Notebook: a nanobody against a zinc ribbon domain-containing protein

The target was a zinc ribbon domain-containing protein from an unclassified Micromonospora; the chain used may be one domain of a longer protein. Zinc ribbons are small folds, typically held together by a metal ion bound to cysteines.

Target sequence: MRRVPVNHPHWTLLGLVRCGYCGRTLLPEQAPGGPRAYACGPRCGRTWVDALTLEAMAVRTALAAIPALAIPTDRREAAALVAEMFRLVVVHDDQTDVVFVGYAN

The site combined strands, a loop and some helix. Strand residues V90, V99 and V101 offered a nonpolar surface, with G102 and A104 further along. The loop G20 to G23 lay to one side, and the helix residues A64 and A65 were nearby. Charge came from R18, R87 and D97, with H92 adding a polar ring.

The binder was a nanobody, numbered sequentially along the chain shown.

Starting template: QVQLAETGGGLVQPGGARTLSCAASESGSSSIITGWYRQAPGKPRELVAEILRNDTPYYGDSLKGRFTISRDNAANTVNLQMNNLAPEDTALYYCNAAIKSGGIYLEYWGQGTQVTVSS

This is the structural model for those sequences.
């Protein structure tokens, strides 16, 4: 039975972000009053990734791939779009080396 | 279209060893992540191991220590060395890879190779 993460409108890439250095899934973190982030575990040492920036890249990439798609109007629609379009997102240093992996067929 | 080919499956006695190999149909293709998954009868498919472009391995939680994933650049394969096999390791083993094809990365699955551990 496939378990799909419950809708998490704050983190549209929940469960999809993988570290390009250690392979772990980056998890949501936010210091009080701070920006939302996807962060790797303490043993990796990579810097966290700004969630707003990465999430915007994901939506833009999906819309560029299929121009007829409707622009999502909120984070829930964005999360659904991204989950349908991408199997995972691999991030390296900061946000200059980001790979979006789609589904074949 | 990229196709993944698994080899190395078969029947093995408990305590034995086996190496599975995964090759992409397009030699020299760029893979960001290549991995091995398995599915035993009546169970969900589970991650066994992945290898990143930088050759860093990542193992499923329950499988570390007996299994080793590695890249063979001369053969252009990603290999899963399985040691001390037990009946619980009986499963269909699938290769999975995210490969750049025509300027974009896409996820591909192999057809699977059966490993059967019998007493």
């Amino acid at each position: 039975m496939r378990r799909v993460p419950v809708n998490h409108p704050h983190w549209t890439l929940l469960g999809l972000v993988r570290c390009g250095y250690c392979g772990r899934t980056l998890l949501p973190e936010q210091a009080p009053g701070g920006p939302r982030a996807y962060a790797c575990g303490p043993r990796c040492g990579r810097t966290w990734v700004d969630a707003l920036t990465l999430e915007a890249m994901a939506v833009r990439t999906a819309l560029a791939a299929i121009p007829a798609l409707a622009i999502p109007t909120d984070r829930r629609e964005a999360a659904a779009l991204v989950a349908e379009m991408f199997r995972l997102v691999v991030v390296h240093d900061d946000q200059t080396d980001v790979v979006f992996v789609g589904y074949a067929n | 279209q990229v196709q993944l080919a698994e080899t190395g499956g078969g029947l093995v006695q408990p305590g034995g060893a086996r190496t599975l190999s995964c090759a992409a149909s397009e030699s020299g293709s760029s893979s960001i992540i290549t991995g091995w998954y398995r599915q035993a009868p009546g169970k969900p498919r589970e991650l066994v191991a992945e290898i990143l472009r930088n050759d860093t391995p990542y193992y499923g939680d329950s499988l570390k220590g007996r299994f080793t994933i590695s890249r063979d650049n001369a053969a252009n394969t990603v290999n899963l060395q399985m040691n001390n096999l037990a009946p619980e390791d009986t499963a269909l083993y699938y290769c999975n890879a995210a490969i750049k094809s025509g300027g974009i990365y896409l996820e591909y699955w192999g057809q699977g190779t059966q490993v059967t551990v019998s007493s």

In this template, I32 in CDR1 packed on V90 and V99. In CDR2, E50 paired with R18, L52 lay on the G20 to G23 loop, and N54 and T56 hydrogen-bonded to the backbone of Y21. In CDR3, A98 and Y105 met the valines, L106 and Y108 covered A104, and E107 paired with R87.

All structures and outcomes here were computed, so each result is a predicted change in binding and not a measured one. Each trial was compared with the template current at that point.

Trial 1. The mutation was G103I, in CDR3. G103 had no steady contact with the target. The G103I variant was predicted to bind more strongly, and it became the template. I103 packed on the target's A64 and A65, while neighboring I104 reached F100 and Y105 gained a backbone-to-backbone hydrogen bond with F100. A likely reason is that isoleucine supplied a nonpolar side chain where glycine had none.

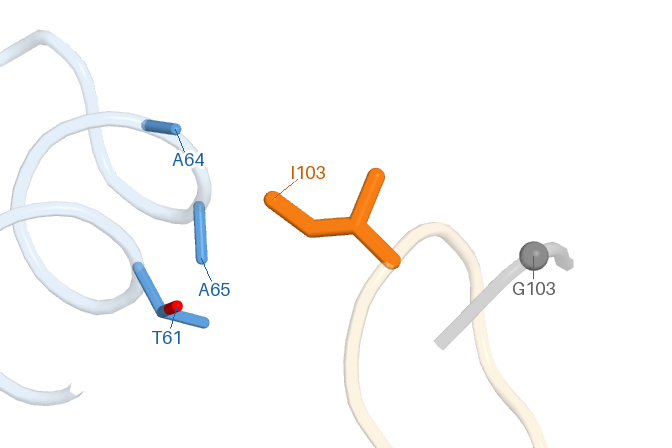
Close-up of G103I with the old binder laid onto the new pose: old side chain gray, new one orange, and target residues T61, A64 and A65 blue. Here and below, any dashes link polar atoms that lie close in one sampled model; the text goes by what most predictions agree on, which may be fewer bonds.

Trial 2. Three mutations were made together: I32R in CDR1, T56V in CDR2 and L106I in CDR3. I32 had packed on V90, H92 and V99, T56 had hydrogen-bonded to the backbone of Y21, and L106 had packed on G102 and A104. The triple variant was evaluated for its effect on binding, and the predicted call was strongly unfavorable; the template stayed. R32 formed a salt bridge with D97 but lost V90 and H92, V56 kept only a marginal contact with Y21, and I106 held the same neighbors as before. Valine cannot replace threonine's side-chain hydrogen bond, which may have contributed, though the three effects cannot be separated.

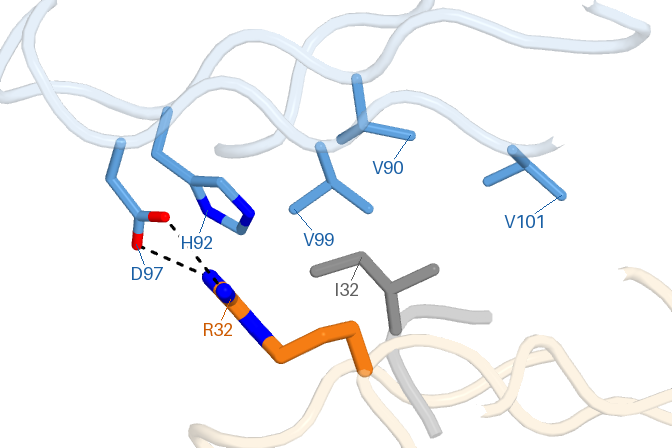
Close-up of I32R with target residues V90, H92, D97, V99 and V101.

Trial 3. I103S revisited the CDR3 position where the template's isoleucine packed on A64 and A65. Provided I103S was present, the binder's hold on the target was expected to stay about the same, and the template was kept. S103 had no steady contact with the target. The helix contact therefore seemed to matter little by itself, and part of the benefit in trial 1 may have come simply from removing glycine, the most flexible residue.

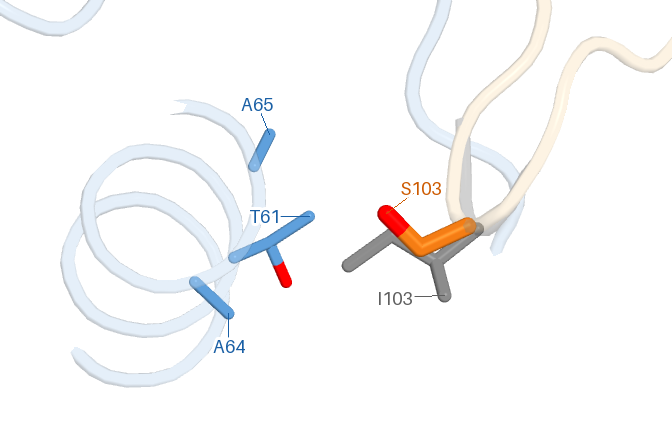
Close-up of I103S with target residues T61, A64 and A65.

Trial 4. I32L, Y58N and A98M were introduced together, in CDR1, CDR2 and CDR3. I32 packed on V90, H92 and V99, Y58 only brushed R18, C22, G23 and R24, and A98 packed on V101. The triple variant was predicted to bind more strongly, and it became the template. L32 kept V90 and V99, N58 hydrogen-bonded to the backbone of C22, and M98 touched L88 as well as V101. Methionine's longer nonpolar side chain plausibly helped, but this trial could not divide the credit.

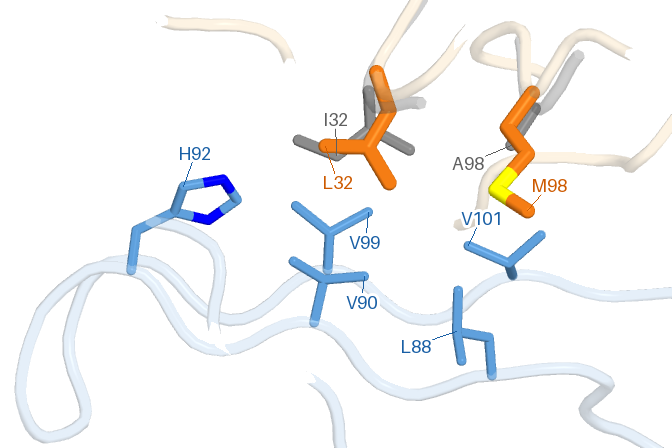
Close-up of I32L and A98M with target residues L88, V90, H92, V99 and V101.

Trial 5. N54D in CDR2 was paired with E107R in CDR3. N54 hydrogen-bonded to the backbone of Y21; E107 packed on and formed a salt bridge with R87, and its backbone bonded to that of G102. The pair was evaluated for its effect on binding, and the predicted call was strongly unfavorable; the template stayed. The modelled complex was too uncertain for new contacts to be read. Placing arginine where glutamate had faced R87 would set like charges against each other, a probable part of the problem.

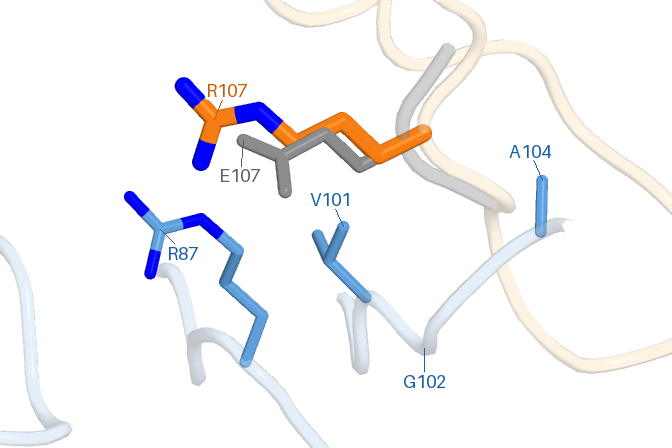
Close-up of E107R with target residues R87, V101, G102 and A104.

Trial 6. D55G and P57K were made together in CDR2. Neither D55 nor P57 had a steady contact with the target. Provided D55G and P57K were present, the binder's hold on the target was expected to tighten, and the double variant became the template. G55 and K57 made no steady contact either, so the interface does not explain the gain, nor does it show which mutation mattered.

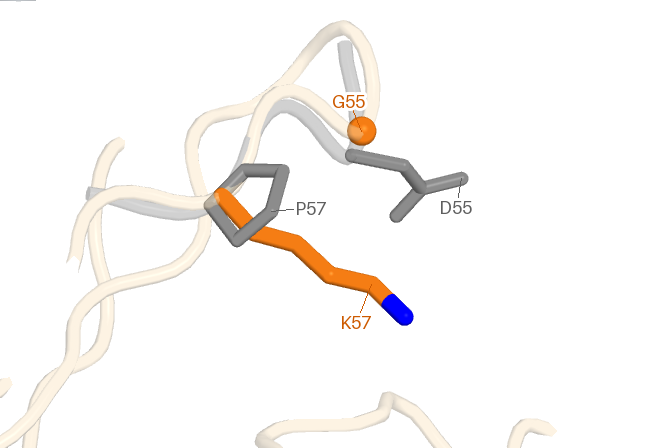
Close-up of D55G and P57K, with no target residue close enough to be drawn.

Trial 7. The mutation was L52K, in CDR2, where L52 packed on C22. The L52K variant was predicted to bind far less strongly, and the template stayed. K52 had no steady contact. L32 also lost V90 and V99, and R53 lost its hydrogen bond to H92. A charged lysine is probably a poor substitute for leucine in a nonpolar contact.

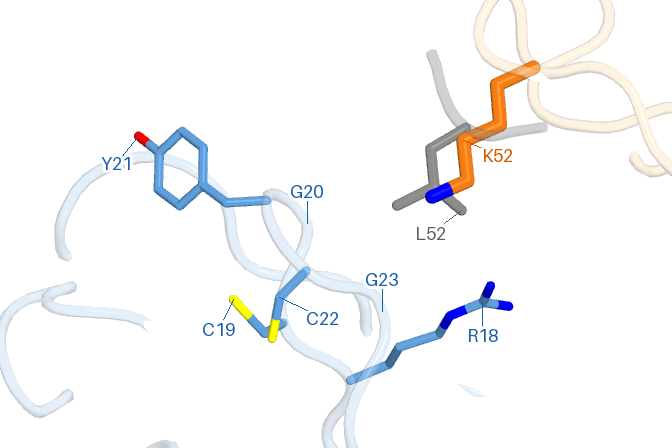
Close-up of L52K with target residues R18, C19, G20, Y21, C22 and G23.

Trial 8. L52A tested the same position, again replacing the leucine that packed on C22. L52A was evaluated for its effect on binding, and the predicted call was strongly unfavorable; the template stayed. A52 made no steady contact, and R53 lost its contacts with H92 and its salt bridge with D97. Alanine is nonpolar but much smaller, which suggests that position 52 needs bulk as well as a nonpolar character.

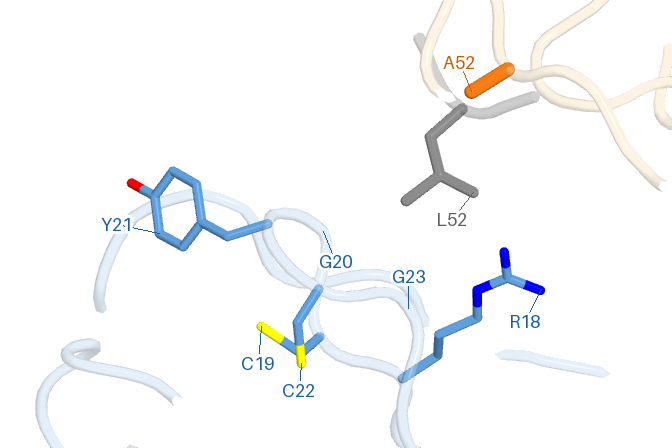
Close-up of L52A with target residues R18, C19, G20, Y21, C22 and G23.

Trial 9. L32F in CDR1 was combined with Y108I in CDR3. L32 packed on V90 and V99, and Y108 on A104. Provided both mutations were present, the binder's hold on the target was expected to loosen, and the template stayed. Neither F32 nor I108 made a steady contact. I103 reached T61 and I104 reached F86, but R53 lost its hydrogen bond to H92, M98 lost L88, and E107 lost its backbone bond with G102. Phenylalanine's larger, aromatic side chain may have suited the valine surface less well than leucine, although Y108I could equally have been responsible.

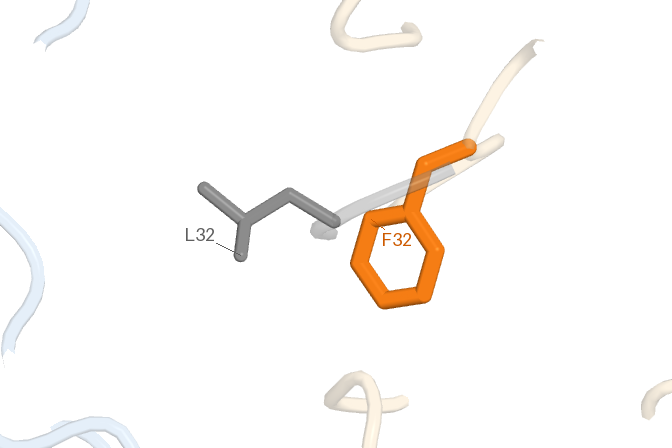
Close-up of L32F with the old binder laid onto the new pose, and no target residue close enough to be drawn.

Trial 10. N54V, L106N and E107Q were made together. N54 hydrogen-bonded to the backbone of Y21, L106 packed on G102 and A104, and E107 formed a salt bridge with R87. The triple variant was predicted to bind less strongly, and the template stayed. V54 packed on Y21, N106 had only marginal contacts with the target, and Q107 packed on A104. I104 gained F86, while R53 lost its packing on H92 and Y108 lost A104. Neutral glutamine cannot form a salt bridge with R87, one likely cost among three changes.

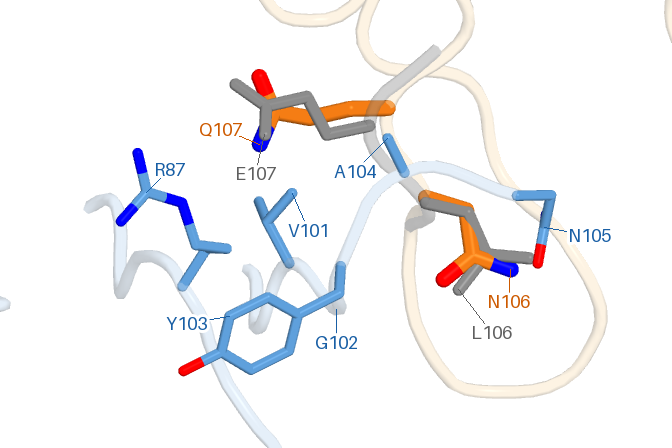
Close-up of E107Q and L106N with target residues R87, V101, G102, Y103, A104 and N105.

Trial 11. N54S in CDR2 accompanied Y105D in CDR3. N54 hydrogen-bonded to the backbone of Y21; Y105 packed on V99 and V101, and its backbone bonded to those of F100 and G102. The pair was evaluated for its effect on binding, and the predicted call was neutral; the template stayed. S54 had only slight contact with G20 and Y21, T56 added packing on C22, and D105 kept every contact of Y105. Backbone bonds do not depend directly on side-chain chemistry, which may help explain the tolerance at 105.

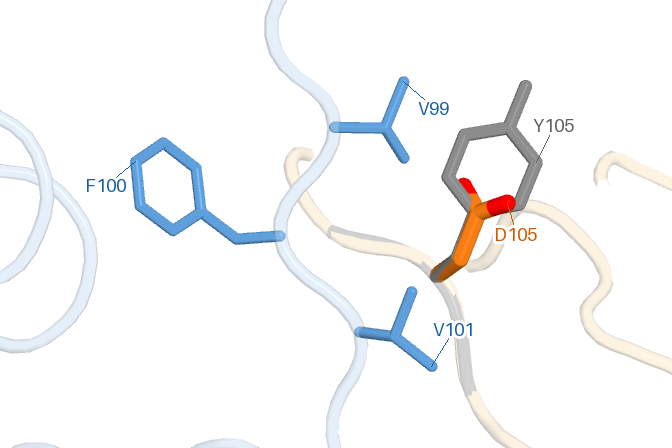
Close-up of Y105D with target residues V99, F100 and V101.

Trial 12. R53E in CDR2 was paired with Y105I in CDR3. R53 packed on and hydrogen-bonded to H92 and formed a salt bridge with D97, while Y105 held V99, V101 and the strand backbone. Provided both mutations were present, the binder's hold on the target was expected to loosen greatly, and the template stayed. No reliable arrangement emerged from which to read new contacts. Glutamate in place of arginine would put negative charge near D97, a likely source of repulsion, though Y105I was not tested separately.

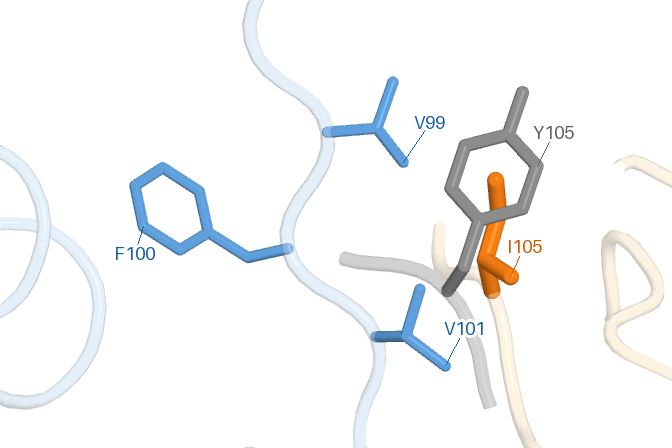
Close-up of Y105I with target residues V99, F100 and V101.

Trial 13. S31A in CDR1 was combined with Y105H in CDR3. S31 had no steady contact, and Y105 had its usual packing on V99 and V101 and backbone bonds with F100 and G102. The double variant was predicted to bind about as strongly as the template, which was kept. A31 remained without a steady contact, and H105 preserved all of the tyrosine's contacts, consistent with the neutral prediction.

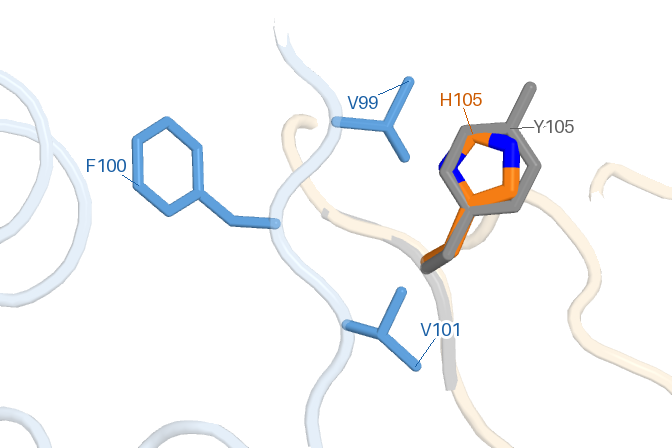
Close-up of Y105H with target residues V99, F100 and V101.

Trial 14. The mutation was E50N, in CDR2, where E50 formed a salt bridge with R18. E50N was evaluated for its effect on binding, and the predicted call was strongly unfavorable; the template stayed. N50 had no steady contact. Asparagine is polar but uncharged, so the loss of the ionic pair with R18 is the probable reason.

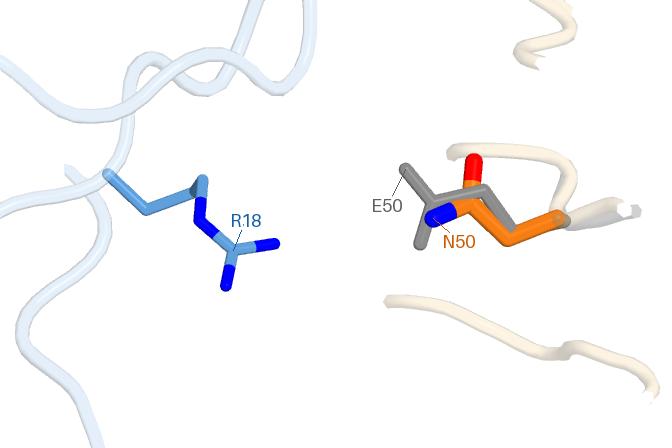
Close-up of E50N with target residue R18.

Trial 15. M98V changed the CDR3 methionine that packed on L88 and V101. Provided M98V was present, the binder's hold on the target was expected to loosen, and the template stayed. V98 still packed on V101 but no longer on L88. Valine's shorter side chain probably accounts for the lost contact, and this single change supports a useful role for M98.

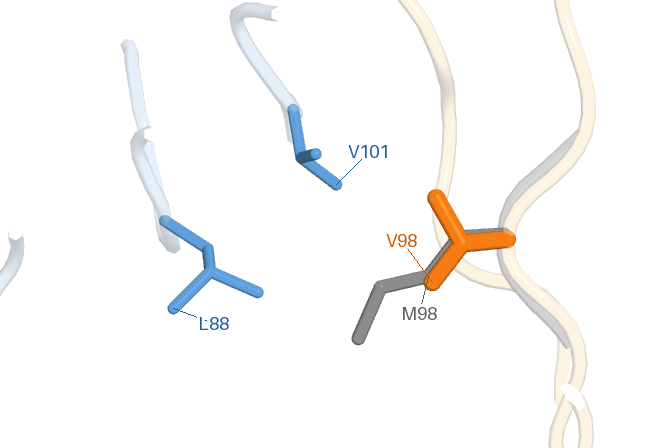
Close-up of M98V with target residues L88 and V101.

Trial 16. E50F and E107G removed two glutamates at once, one paired with R18 and the other with R87. The double variant was predicted to bind far less strongly, and the template stayed. The model gave no dependable placement, so new contacts could not be assigned. Neither phenylalanine nor glycine carries a charge to pair with an arginine, which probably contributed.

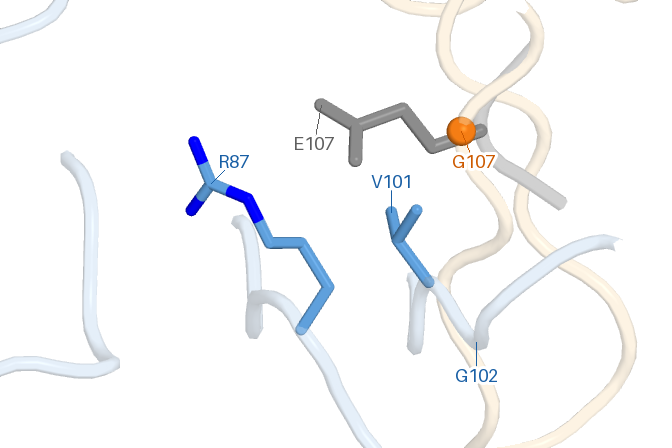
Close-up of E107G with the variant laid onto the earlier design's pose, and target residues R87, V101 and G102.

Trial 17. I103Y and Y108V were made together in CDR3. I103 packed on A64 and A65, and Y108 on A104. The pair was evaluated for its effect on binding, and the predicted call was unfavorable; the template stayed. Y103 still packed on both alanines, but V108 had no steady contact. The smaller valine's loss of A104 is a possible reason, although I103Y was not isolated.

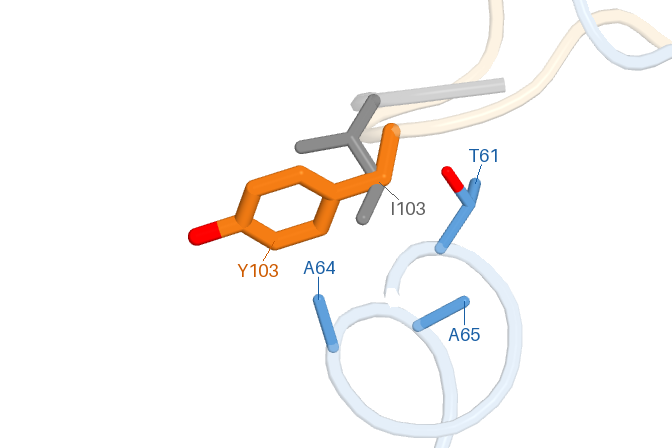
Close-up of I103Y with target residues T61, A64 and A65.

Trial 18. Y105N and Y108F were introduced together in CDR3. Y105 packed on V99 and V101 with backbone bonds to F100 and G102, and Y108 packed on A104. Provided both mutations were present, the binder's hold on the target was expected to stay about the same, and the template was kept. N105 and F108 retained the contacts of the residues they replaced. Phenylalanine keeps the aromatic ring without the hydroxyl, so that hydroxyl probably matters little at 108.

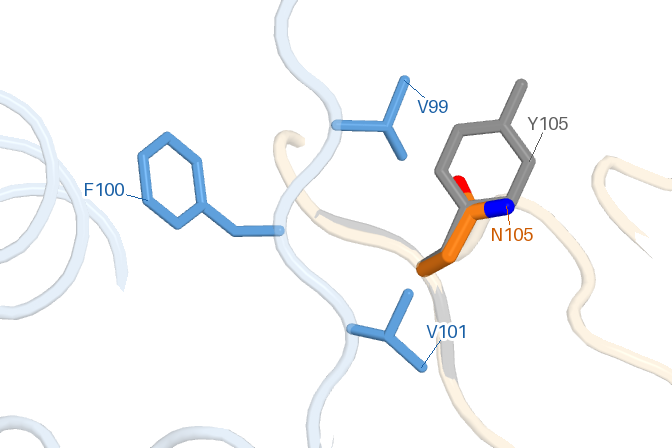
Close-up of Y105N with target residues V99, F100 and V101.

Trial 19. S101G and Y105H were combined in CDR3. S101 had no steady contact, while Y105 held V99, V101 and the backbones of F100 and G102. The double variant was predicted to bind more strongly, and it became the template. G101 still touched nothing steadily and H105 kept the tyrosine's contacts, but I104 gained F86 as I103 lost A65. Glycine's flexibility may have let the loop resettle. Y105H had been neutral alongside S31A, which points toward S101G without proving it.

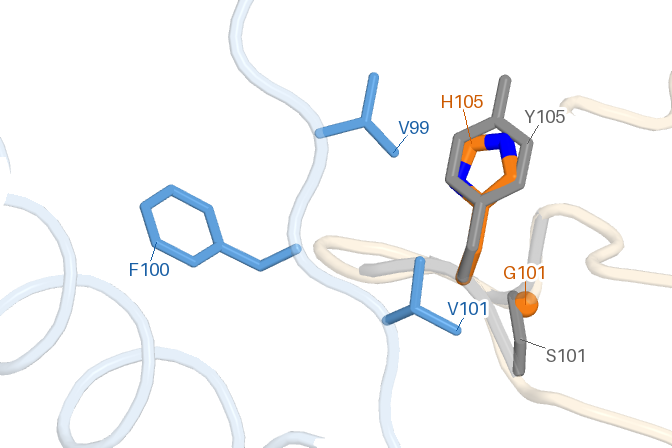
Close-up of Y105H and S101G with target residues V99, F100 and V101.

The template from trial 19 was the best design overall, predicted to bind far more strongly than the starting one. It carried I32L, D55G, P57K, Y58N, A98M, S101G, G103I and Y105H.

Final sequence: QVQLAETGGGLVQPGGARTLSCAASESGSSSLITGWYRQAPGKPRELVAEILRNGTKNYGDSLKGRFTISRDNAANTVNLQMNNLAPEDTALYYCNAMIKGGIIHLEYWGQGTQVTVSS

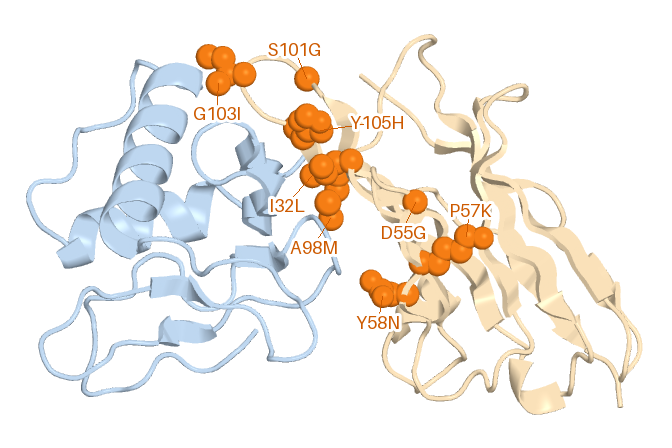
The whole final complex, with the target pale blue, the binder pale orange, and side chains that differ from the start shown as orange spheres.

What this target wants from a binder, as far as the predictions show, is a nonpolar core flanked by well-matched charges. The clearest evidence is in CDR2. The predictions favored glutamate at 50, facing R18, and leucine at 52, against C22; single mutations at either position brought large predicted losses. At 52, neither a charge nor a small side chain sufficed. Arginine at 53 suits H92 and D97, but its reversal was tested only alongside another change.

In CDR3, the predictions favored methionine at 98, long enough to reach both L88 and V101. They also favored glutamate at 107, opposite R87: every replacement there accompanied a predicted loss, though always with other mutations. Leucine at 106 fits G102 and A104, with similar doubt about its alternatives. An aromatic residue at 108 appears to suit A104, since phenylalanine was tolerated while isoleucine and valine appeared in pairs predicted to be weaker.

Some positions were more forgiving. In CDR1, position 32 accepted isoleucine or leucine against V90 and V99, whereas arginine and phenylalanine appeared only in losing combinations. Position 105 tolerated aspartate, histidine and asparagine, while isoleucine there was seen only in a losing pair; serine at 54 was neutral in a pair. At 103, isoleucine and serine were predicted to perform alike, and both seem preferable to glycine.

The things to avoid are like charges facing R87 or D97, loss of the partner to R18, and a shortened or charged side chain at 52. The predicted gains accompanying changes at 55, 57 and 101 are a reminder that residues without steady contacts can still matter, for reasons the contacts do not reveal.